# A minibinder against a bacterial AlpA family phage regulatory protein

The binder covers a strongly basic surface of its target, a bacterial AlpA family phage regulatory protein. Helices, strands and loops contribute lysines and arginines around an exposed tryptophan. Nothing here is measured in a laboratory: every structure is computed, and every effect is judged from the modelled interface.

Target sequence: MSKANCIPETGLVRLDRIVGPNGLVPVSKSSWWAGIKTGRFPKPVKLGPRTTAWRIEDIRVLIERGAP

Starting binder, 93 residues: SKKAMMKEFFEMFEAVEDDDIEGYLNGQAPAIVEAGDTSEYIERLKKYSPRSTYLFRRAVRRARRARGEAGEKEEEEEEEEKAEKAAAEAENN

Structure prediction before any mutation:
């Protein structure tokens, strides 16, 4: 049963998991939002009022472009 | 167009979490300043909260300083920013 939680990582993540001191992408929040506006970073999924998240696969693609 | 840009800004703004509003406004302000029309954004932001209005005015002031547009207009904006900050602090008490 230790592998019972190996559901594919197709979920959503909030901004604090993406940027900031514990985040995957070493940029500021302001740079992140600016990059979304210019198309450099993936657009979020709006889940409702005051609720925004990103698809994990989109973040993974972004990180993989920074790896050869 | 300016109307499409503002519509997109507020659609995203309404979905942004409270903790992320400052970063969002800081990230969006340079493009809005470059387009040259911040007054309609400010008037509409007042309908949401004094805090968001204050943060946007601050972001605009910073973006204008980076472009070298400081002067008398900035002084008037600083006075309005102080009033909005006071209102935001009163609301949070």
């Amino acid at each position: 049963m230790s592998k019972a939680n190996c559901i594919p990582e197709t979920g959503l993540v909030r901004l604090d998991r993406i940027v900031g001191p514990n985040g995957l992408v070493p940029v500021s929040k302001s740079s992140w939002w600016a990059g979304i506006k210019t198309g450099r970073f993936p657009k979020p999924v709006k889940l409702g009022p005051r609720t925004t998240a990103w698809r994990i696969e989109d973040i993974r693609v972004l990180i993989e472009r920074g790896a050869p | 167009s300016k109307k499409a840009m503002m519509k997109e800004f507020f659609e995203m703004f309404e979905a942004v979490e409270d903790d992320d509003i400052e970063g969002y406004l800081n990230g969006q302000a340079p493009a809005i300043v470059e387009a040259g029309d911040t007054s309609e954004y400010i008037e509409r932001l007042k309908k949401y909260s004094p805090r968001s209005t204050y943060l946007f005015r601050r972001a605009v002031r910073r973006a204008r300083r980076a472009r070298g547009e400081a002067g008398e207009k900035e002084e008037e904006e600083e006075e309005e920013e102080k009033a909005e900050k006071a209102a935001a602090e009163a609301e949070n008490n």

The binder meets this surface with its first two helices and the loop between them. Each mutant is built on the running best, initially the starting design, and compared with it.

## M5L/M12F/A15G/E17D

With M5L/M12F/A15G/E17D, predicted affinity falls sharply, and no reliable pose emerges. Before the changes, binder M5 grazes target K37, M12 rests on target W33, P44 and K46, and E17 pairs with target R14. Binder A15 lies against target K46 and makes backbone hydrogen bonds to T51 and T52. Glycine may loosen that backbone, but no change is tested alone.

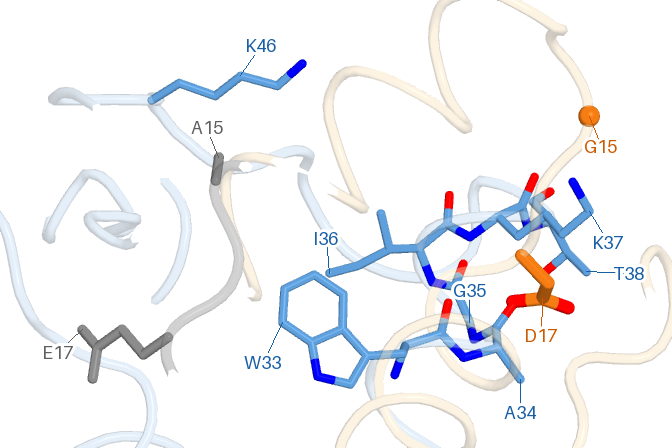
A15G and E17D laid onto the earlier pose, with old side chains gray, new ones orange and target residues, including W33, K37 and K46, blue. In every panel, a dashed line is a polar contact in that particular model; the text counts only contacts that most of the models share.

## F13M/A15L/V16S/D20N

For modelled binding, F13M/A15L/V16S/D20N is highly detrimental, leaving no dependable pose. Binder F13 and V16 originally bond to target R50 through the backbone, and V16 also touches target W33. Serine offers the tryptophan less nonpolar surface, leucine adds bulk at position 15, and asparagine removes the charge that pairs binder D20 with target K29. Any of these could contribute.

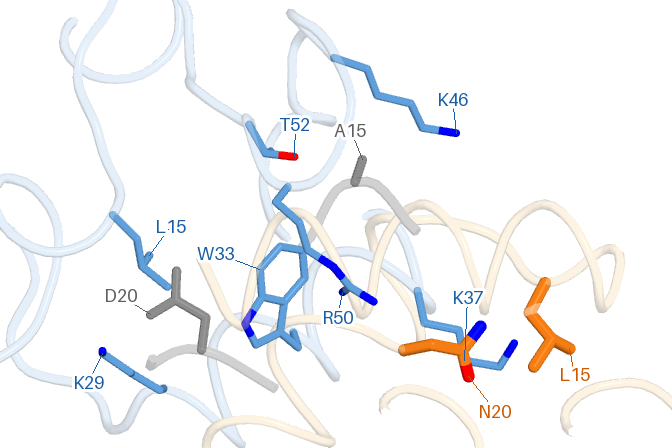
A15L and D20N on the earlier pose, with target L15, K29, K46 and T52.

## E11M/E14I/A15L/D20I

Relative to the running best, E11M/E14I/A15L/D20I makes the predicted interaction much weaker, and the binder cannot be placed with confidence. Binder E11 and E14 start with backbone hydrogen bonds to target K46 and R50. Isoleucine at 20 could suit target L15 but cannot form the salt bridge to target K29. Shedding acidic groups plausibly hurts on so basic a surface.

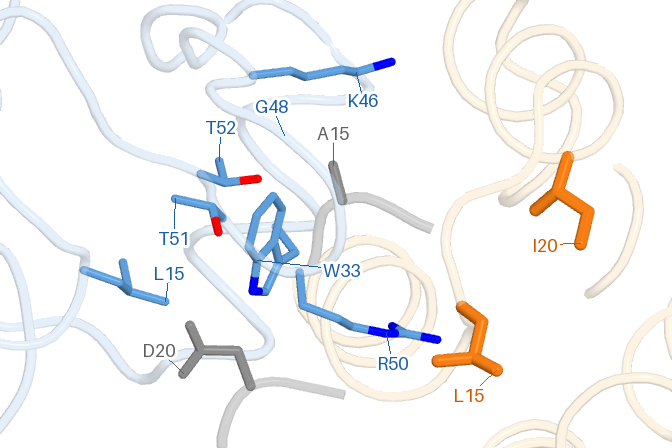
D20I and A15L on the earlier pose, with target L15, K46, T51 and T52.

## M12W/A15G/E17D/G23A

Once M12W/A15G/E17D/G23A is introduced, the binder is expected to bind far more loosely, with no settled pose. A rigid indole replaces the flexible methionine against target W33, P44 and K46, and binder position 23 gains a methyl group near target K29, S30 and W33. As in the first mutant, an aromatic at 12 accompanies glycine at 15, so their effects cannot be separated.

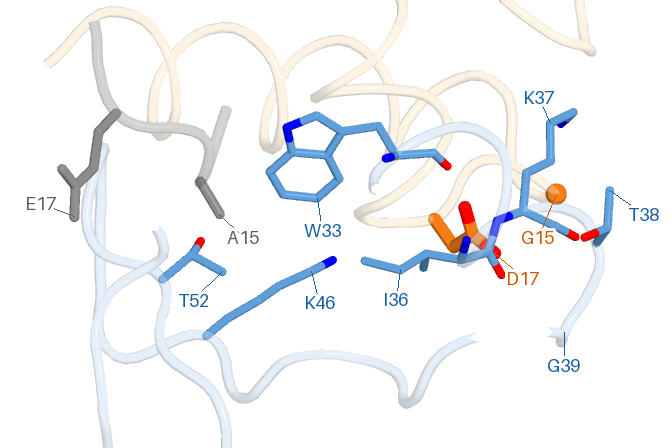
A15G and E17D on the earlier pose, with target W33, K46 and T52.

## E17D/D18E

Through E17D/D18E, the binder's predicted affinity rises. The shorter D17 keeps the salt bridge to target R14 and adds a hydrogen bond to the backbone of target T52. The longer E18 keeps the bridge to target R50, against which binder I21 now packs. The exchange seems to fit the acids better to their partners, and suggests that E17D alone does not explain the earlier losses. This mutant becomes the running best.

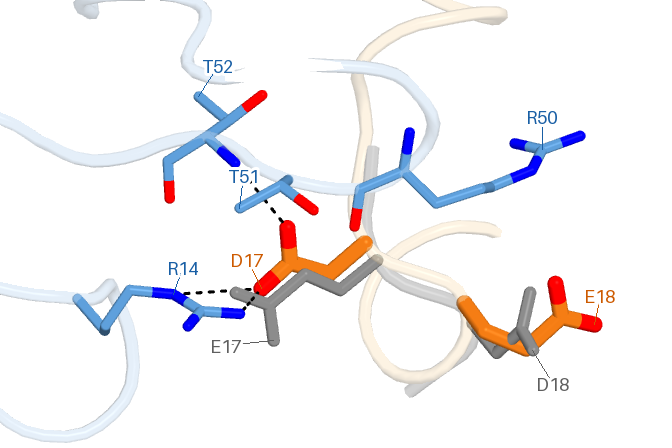
E17D and D18E with target R14, R50 and T52.

## E14W/G23W

E14W/G23W is predicted to be very damaging to binding and yields no credible pose. In the running best, binder E14 bonds backbone to backbone with target R50, while G23 lightly touches target K29, S30 and W33. Lost charge or added bulk could be responsible.

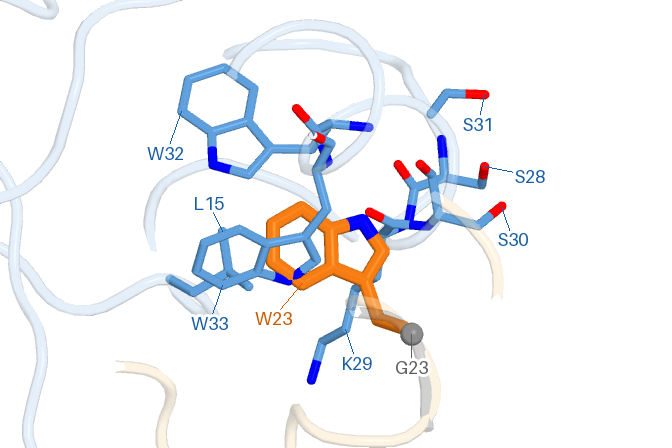
G23W on the earlier pose, with target K29, S30 and W33.

## D17A/E18K

Compared with the running best, D17A/E18K greatly weakens the computed interaction, and no pose is trustworthy. Alanine cannot reproduce the aspartate's bonds to target R14 and T52, and lysine puts a positive charge where glutamate paired with target R50. The acidic pair thus appears important, although neither member is tested separately.

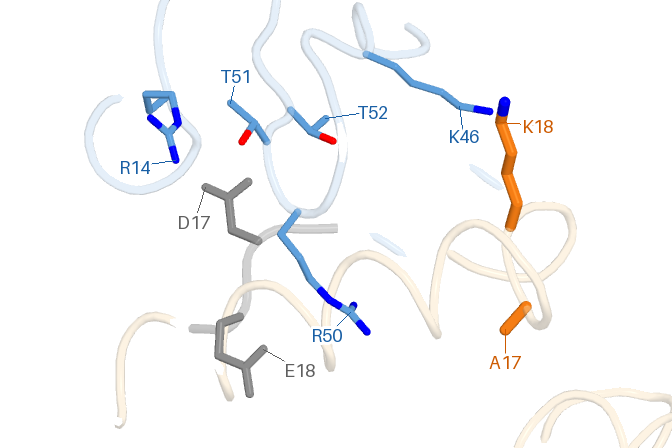
D17A and E18K on the earlier pose, with target R14, R50 and T52.

## E8G/Y24F

Carrying E8G/Y24F, the binder is predicted to hold the target far more loosely. Binder position 8 has no lasting contact before or after, and F24 sits on target W33 as the tyrosine does. Binder M12 loses target K46 and gains I36. These modest shifts do not readily explain so large a loss; glycine may destabilize the first helix, or the tyrosine hydroxyl may matter.

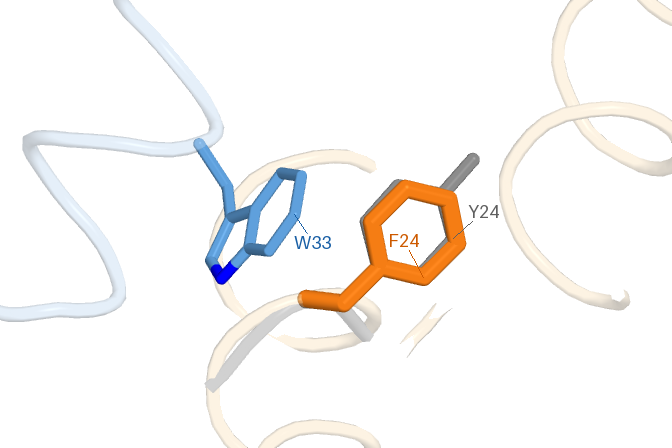
Y24F with target W33.

## Q28M/N93Q

With Q28M/N93Q, modelled affinity rises. In the second helix, binder Q28 lies against target K37 and hydrogen-bonds to the backbone of W33. Methionine gives up that bond and packs on both residues, and its nonpolar chain should suit an indole and a lysine's aliphatic stem. Binder position 93 stays out of steady contact, making Q28M the likelier cause. Both changes are carried forward.

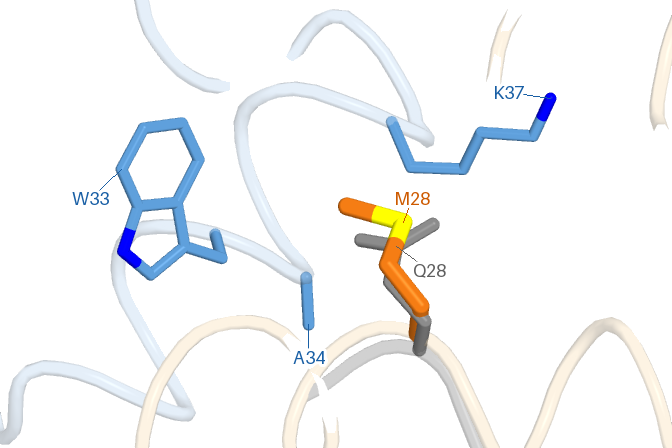
Q28M with target W33, A34 and K37.

## D20E/N26G

For predicted binding, D20E/N26G is detrimental. Binder E20 retains the aspartate's packing on target L15 and K29 and its salt bridge to K29, but lies close to the like-charged target D16. Binder position 26 only brushes target S30 in either form. Repulsion, or a second helix loosened by glycine, could account for the decline.

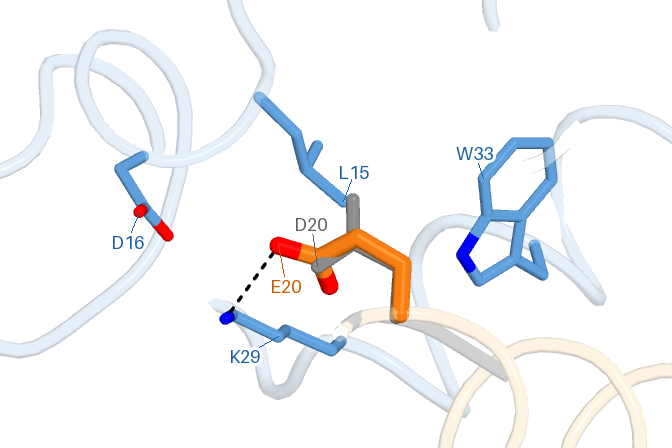
D20E with target L15, D16 and K29.

## E8I/D19T

Relative to the running best, E8I/D19T makes the expected interaction much weaker, with no reliable pose. Binder E8 has no steady partner and D19 merely skims target K29, so direct contacts explain little. Both changes remove negative charge and place β-branched residues in helices, where they are generally unfavorable.

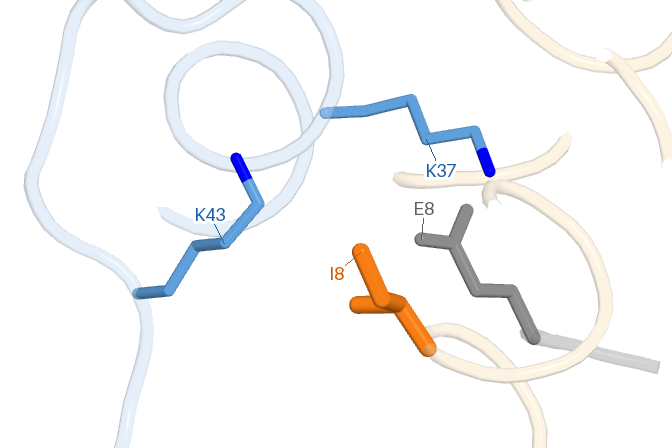
E8I with target K37 and K43.

## E8W/D19Q/G23T/N26Y

Once E8W/D19Q/G23T/N26Y is in place, modelled binding is far looser and the pose is uncertain. The same two acids are lost, while binder positions 23 and 26, previously in faint contact around target S30, both grow. Charge loss is again a possible cause, as is crowding.

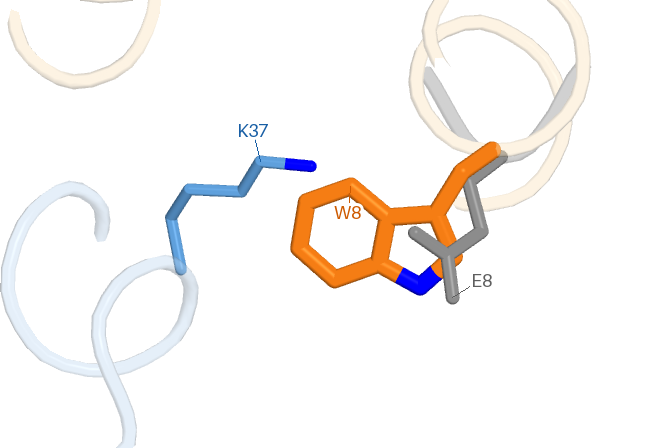
E8W on the earlier pose, with target K37.

## E11L/G27R

Through E11L/G27R, predicted affinity drops steeply, and the binder adopts a different pose. Beforehand, binder E11 grazes target K46, and G27 lies near target S30, W33 and A34. Afterwards, L11 touches target G11 and R27 bonds to the backbone of target L47. A long, positive side chain may not fit the original site of the glycine.

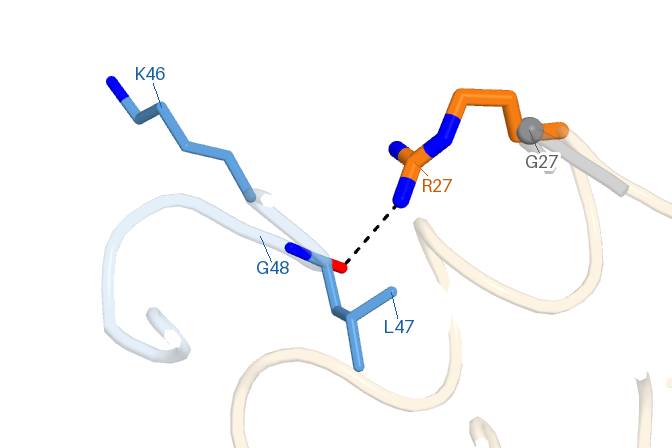
G27R with target K46, L47 and G48, with the old binder laid onto the new pose.

## D17Y/D19E/I21E/N26R

For computed binding, D17Y/D19E/I21E/N26R is strongly detrimental. Binder Y17 loses the bonds to target R14 and T52, and E21 loses the isoleucine's packing on target R50. Binder E19 takes over R14 and touches target L15, R26 rests on target S30, and D20 bonds to target W33. These gains apparently cannot offset a loosened first helix: binder M12 leaves target K46, and F13 and E14 lose their backbone bonds to R50.

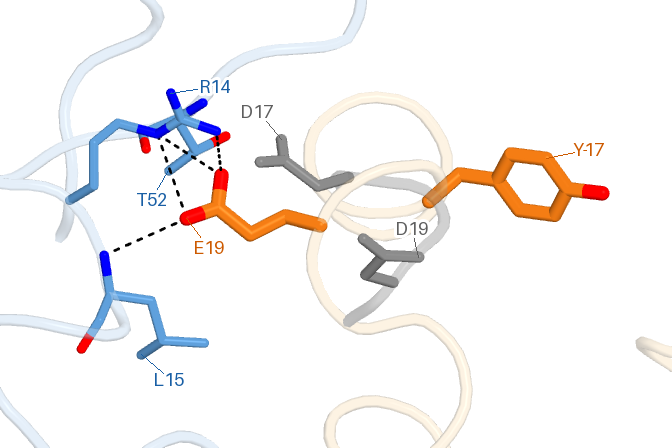
D17Y and D19E with target R14, L15 and T52, with the old binder laid onto the new pose.

## K2S/G23A/S52Y/E84D

Against the running best, K2S/G23A/S52Y/E84D makes the predicted interaction stronger. Binder A23 packs on target K29, which glycine only brushed, and alanine also favors a helix. Binder Y52, in the fourth helix, comes lightly against target R50 as I21 loses its packing there; binder positions 2 and 84 make no steady contact. G23A is a plausible contributor but is not isolated. All four changes pass into the running best.

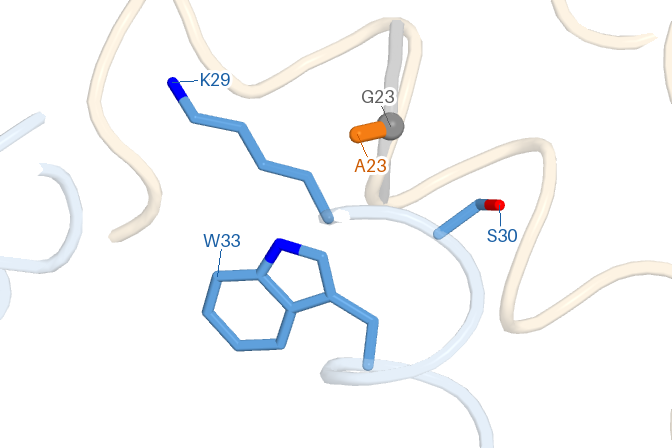
G23A with target K29, S30 and W33.

## E14V/A15K

With E14V/A15K in place, the binder is expected to bind more loosely. Binder V14 keeps its backbone bond to target R50, and K15 keeps the contacts with target K46 and T51. However, positions 15 and 17 both lose their bonds to target T52, and binder E18 loses its salt bridge to R50. Bulk or a more positive charge may disturb this network.

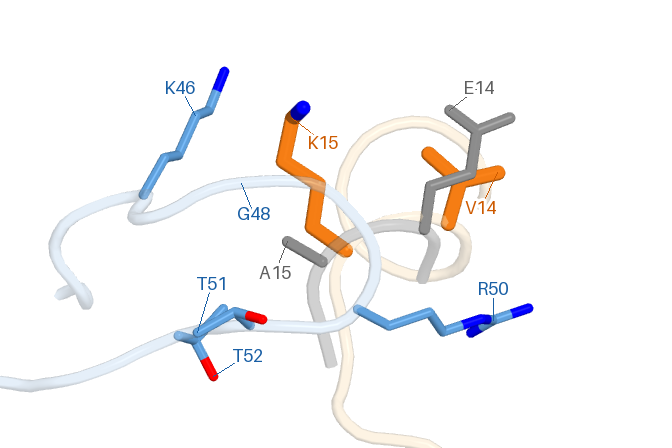
A15K and E14V with target K46, R50, T51 and T52.

## F13Y/A23I

With F13Y/A23I, modelled affinity falls a long way, and no convincing pose remains. Binder F13 engages target R50 through the backbone, which tyrosine could equally do, though its hydroxyl might upset the binder's own packing. Branched isoleucine may fit poorly where alanine meets target K29. The cause is unresolved.

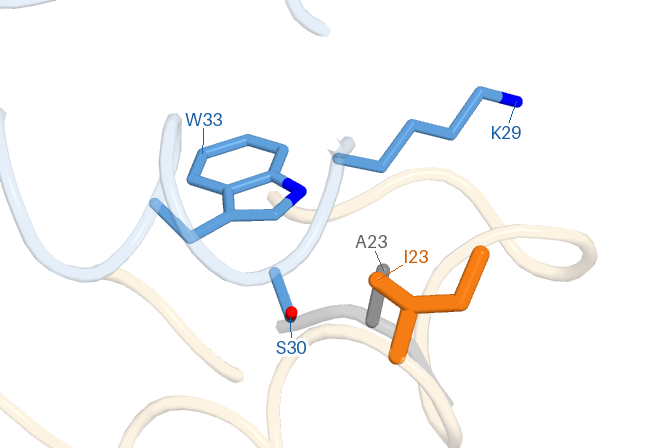
A23I on the earlier pose, with target K29, S30 and W33.

## A23W/A31E

For expected binding, A23W/A31E is detrimental. Binder W23 still packs on target K29, and E31 packs on target K37 as alanine does, without forming a salt bridge. The contacts do not explain the decline. Because tryptophan is accommodated here, size at position 23 alone is unlikely to explain the earlier lost poses.

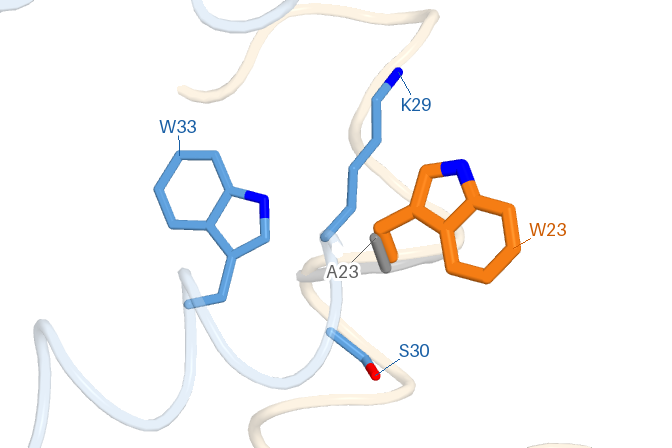
A23W with target K29, S30 and W33.

## E11N/F13I/A15W/I21P

Relative to the running best, E11N/F13I/A15W/I21P leaves the predicted interaction far weaker, with no dependable pose. Binder E11 and I21 previously make only glancing contacts with target K46 and R50. Isoleucine at 13 and tryptophan at 15 could distort the backbone that bonds to target R50, T51 and T52, while proline may disrupt the second helix.

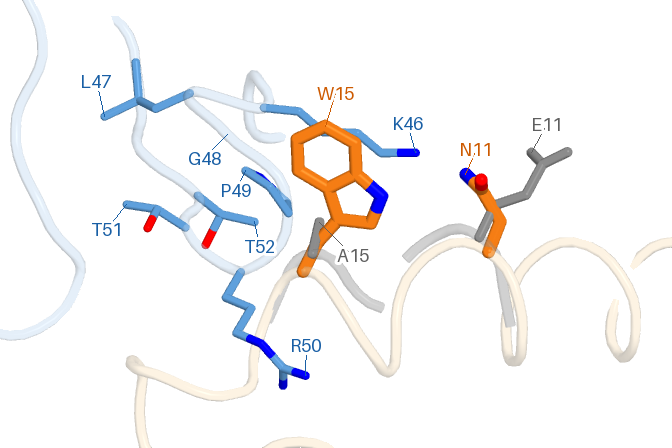
A15W and E11N on the earlier pose, with target K46, R50, T51 and T52.

## The final design

The best design combines E17D/D18E, Q28M/N93Q and K2S/G23A/S52Y/E84D. It is predicted to bind far better than the start, with a confidently modelled interface.

Final sequence: SSKAMMKEFFEMFEAVDEDDIEAYLNGMAPAIVEAGDTSEYIERLKKYSPRYTYLFRRAVRRARRARGEAGEKEEEEEEEEKADKAAAEAENQ

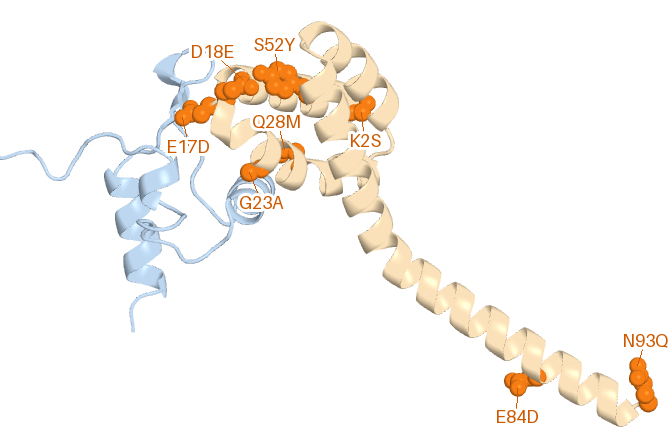
The whole final complex, with the target pale blue, the binder pale orange and side chains that differ from the start as orange spheres.

## What the predictions favor on this target

The predictions favor a binder whose residues 13 to 16 make backbone hydrogen bonds to target R50, T51 and T52. Alanine is the preferred residue at binder position 15: every mutant replacing it fares worse, though always alongside other changes. Acidic side chains anchor the adjoining stretch, with binder D17 facing target R14, E18 facing target R50 and D20 facing target K29.

Target W33 and the nearby lysine stems call for nonpolar packing. Binder M12, V16, Y24 and M28 cover the tryptophan, M5, M28 and A31 meet target K37, and A23 meets target K29. Methionine at 28 is favored over glutamine, and the small G27 is best retained.

The modelled results argue against removing acids or adding positive charge on this face, introducing glycine or proline into the contacting helices, and placing large aromatics at binder positions 12 to 15 or 23. Because every mutant combines changes, these preferences for individual positions remain inferences.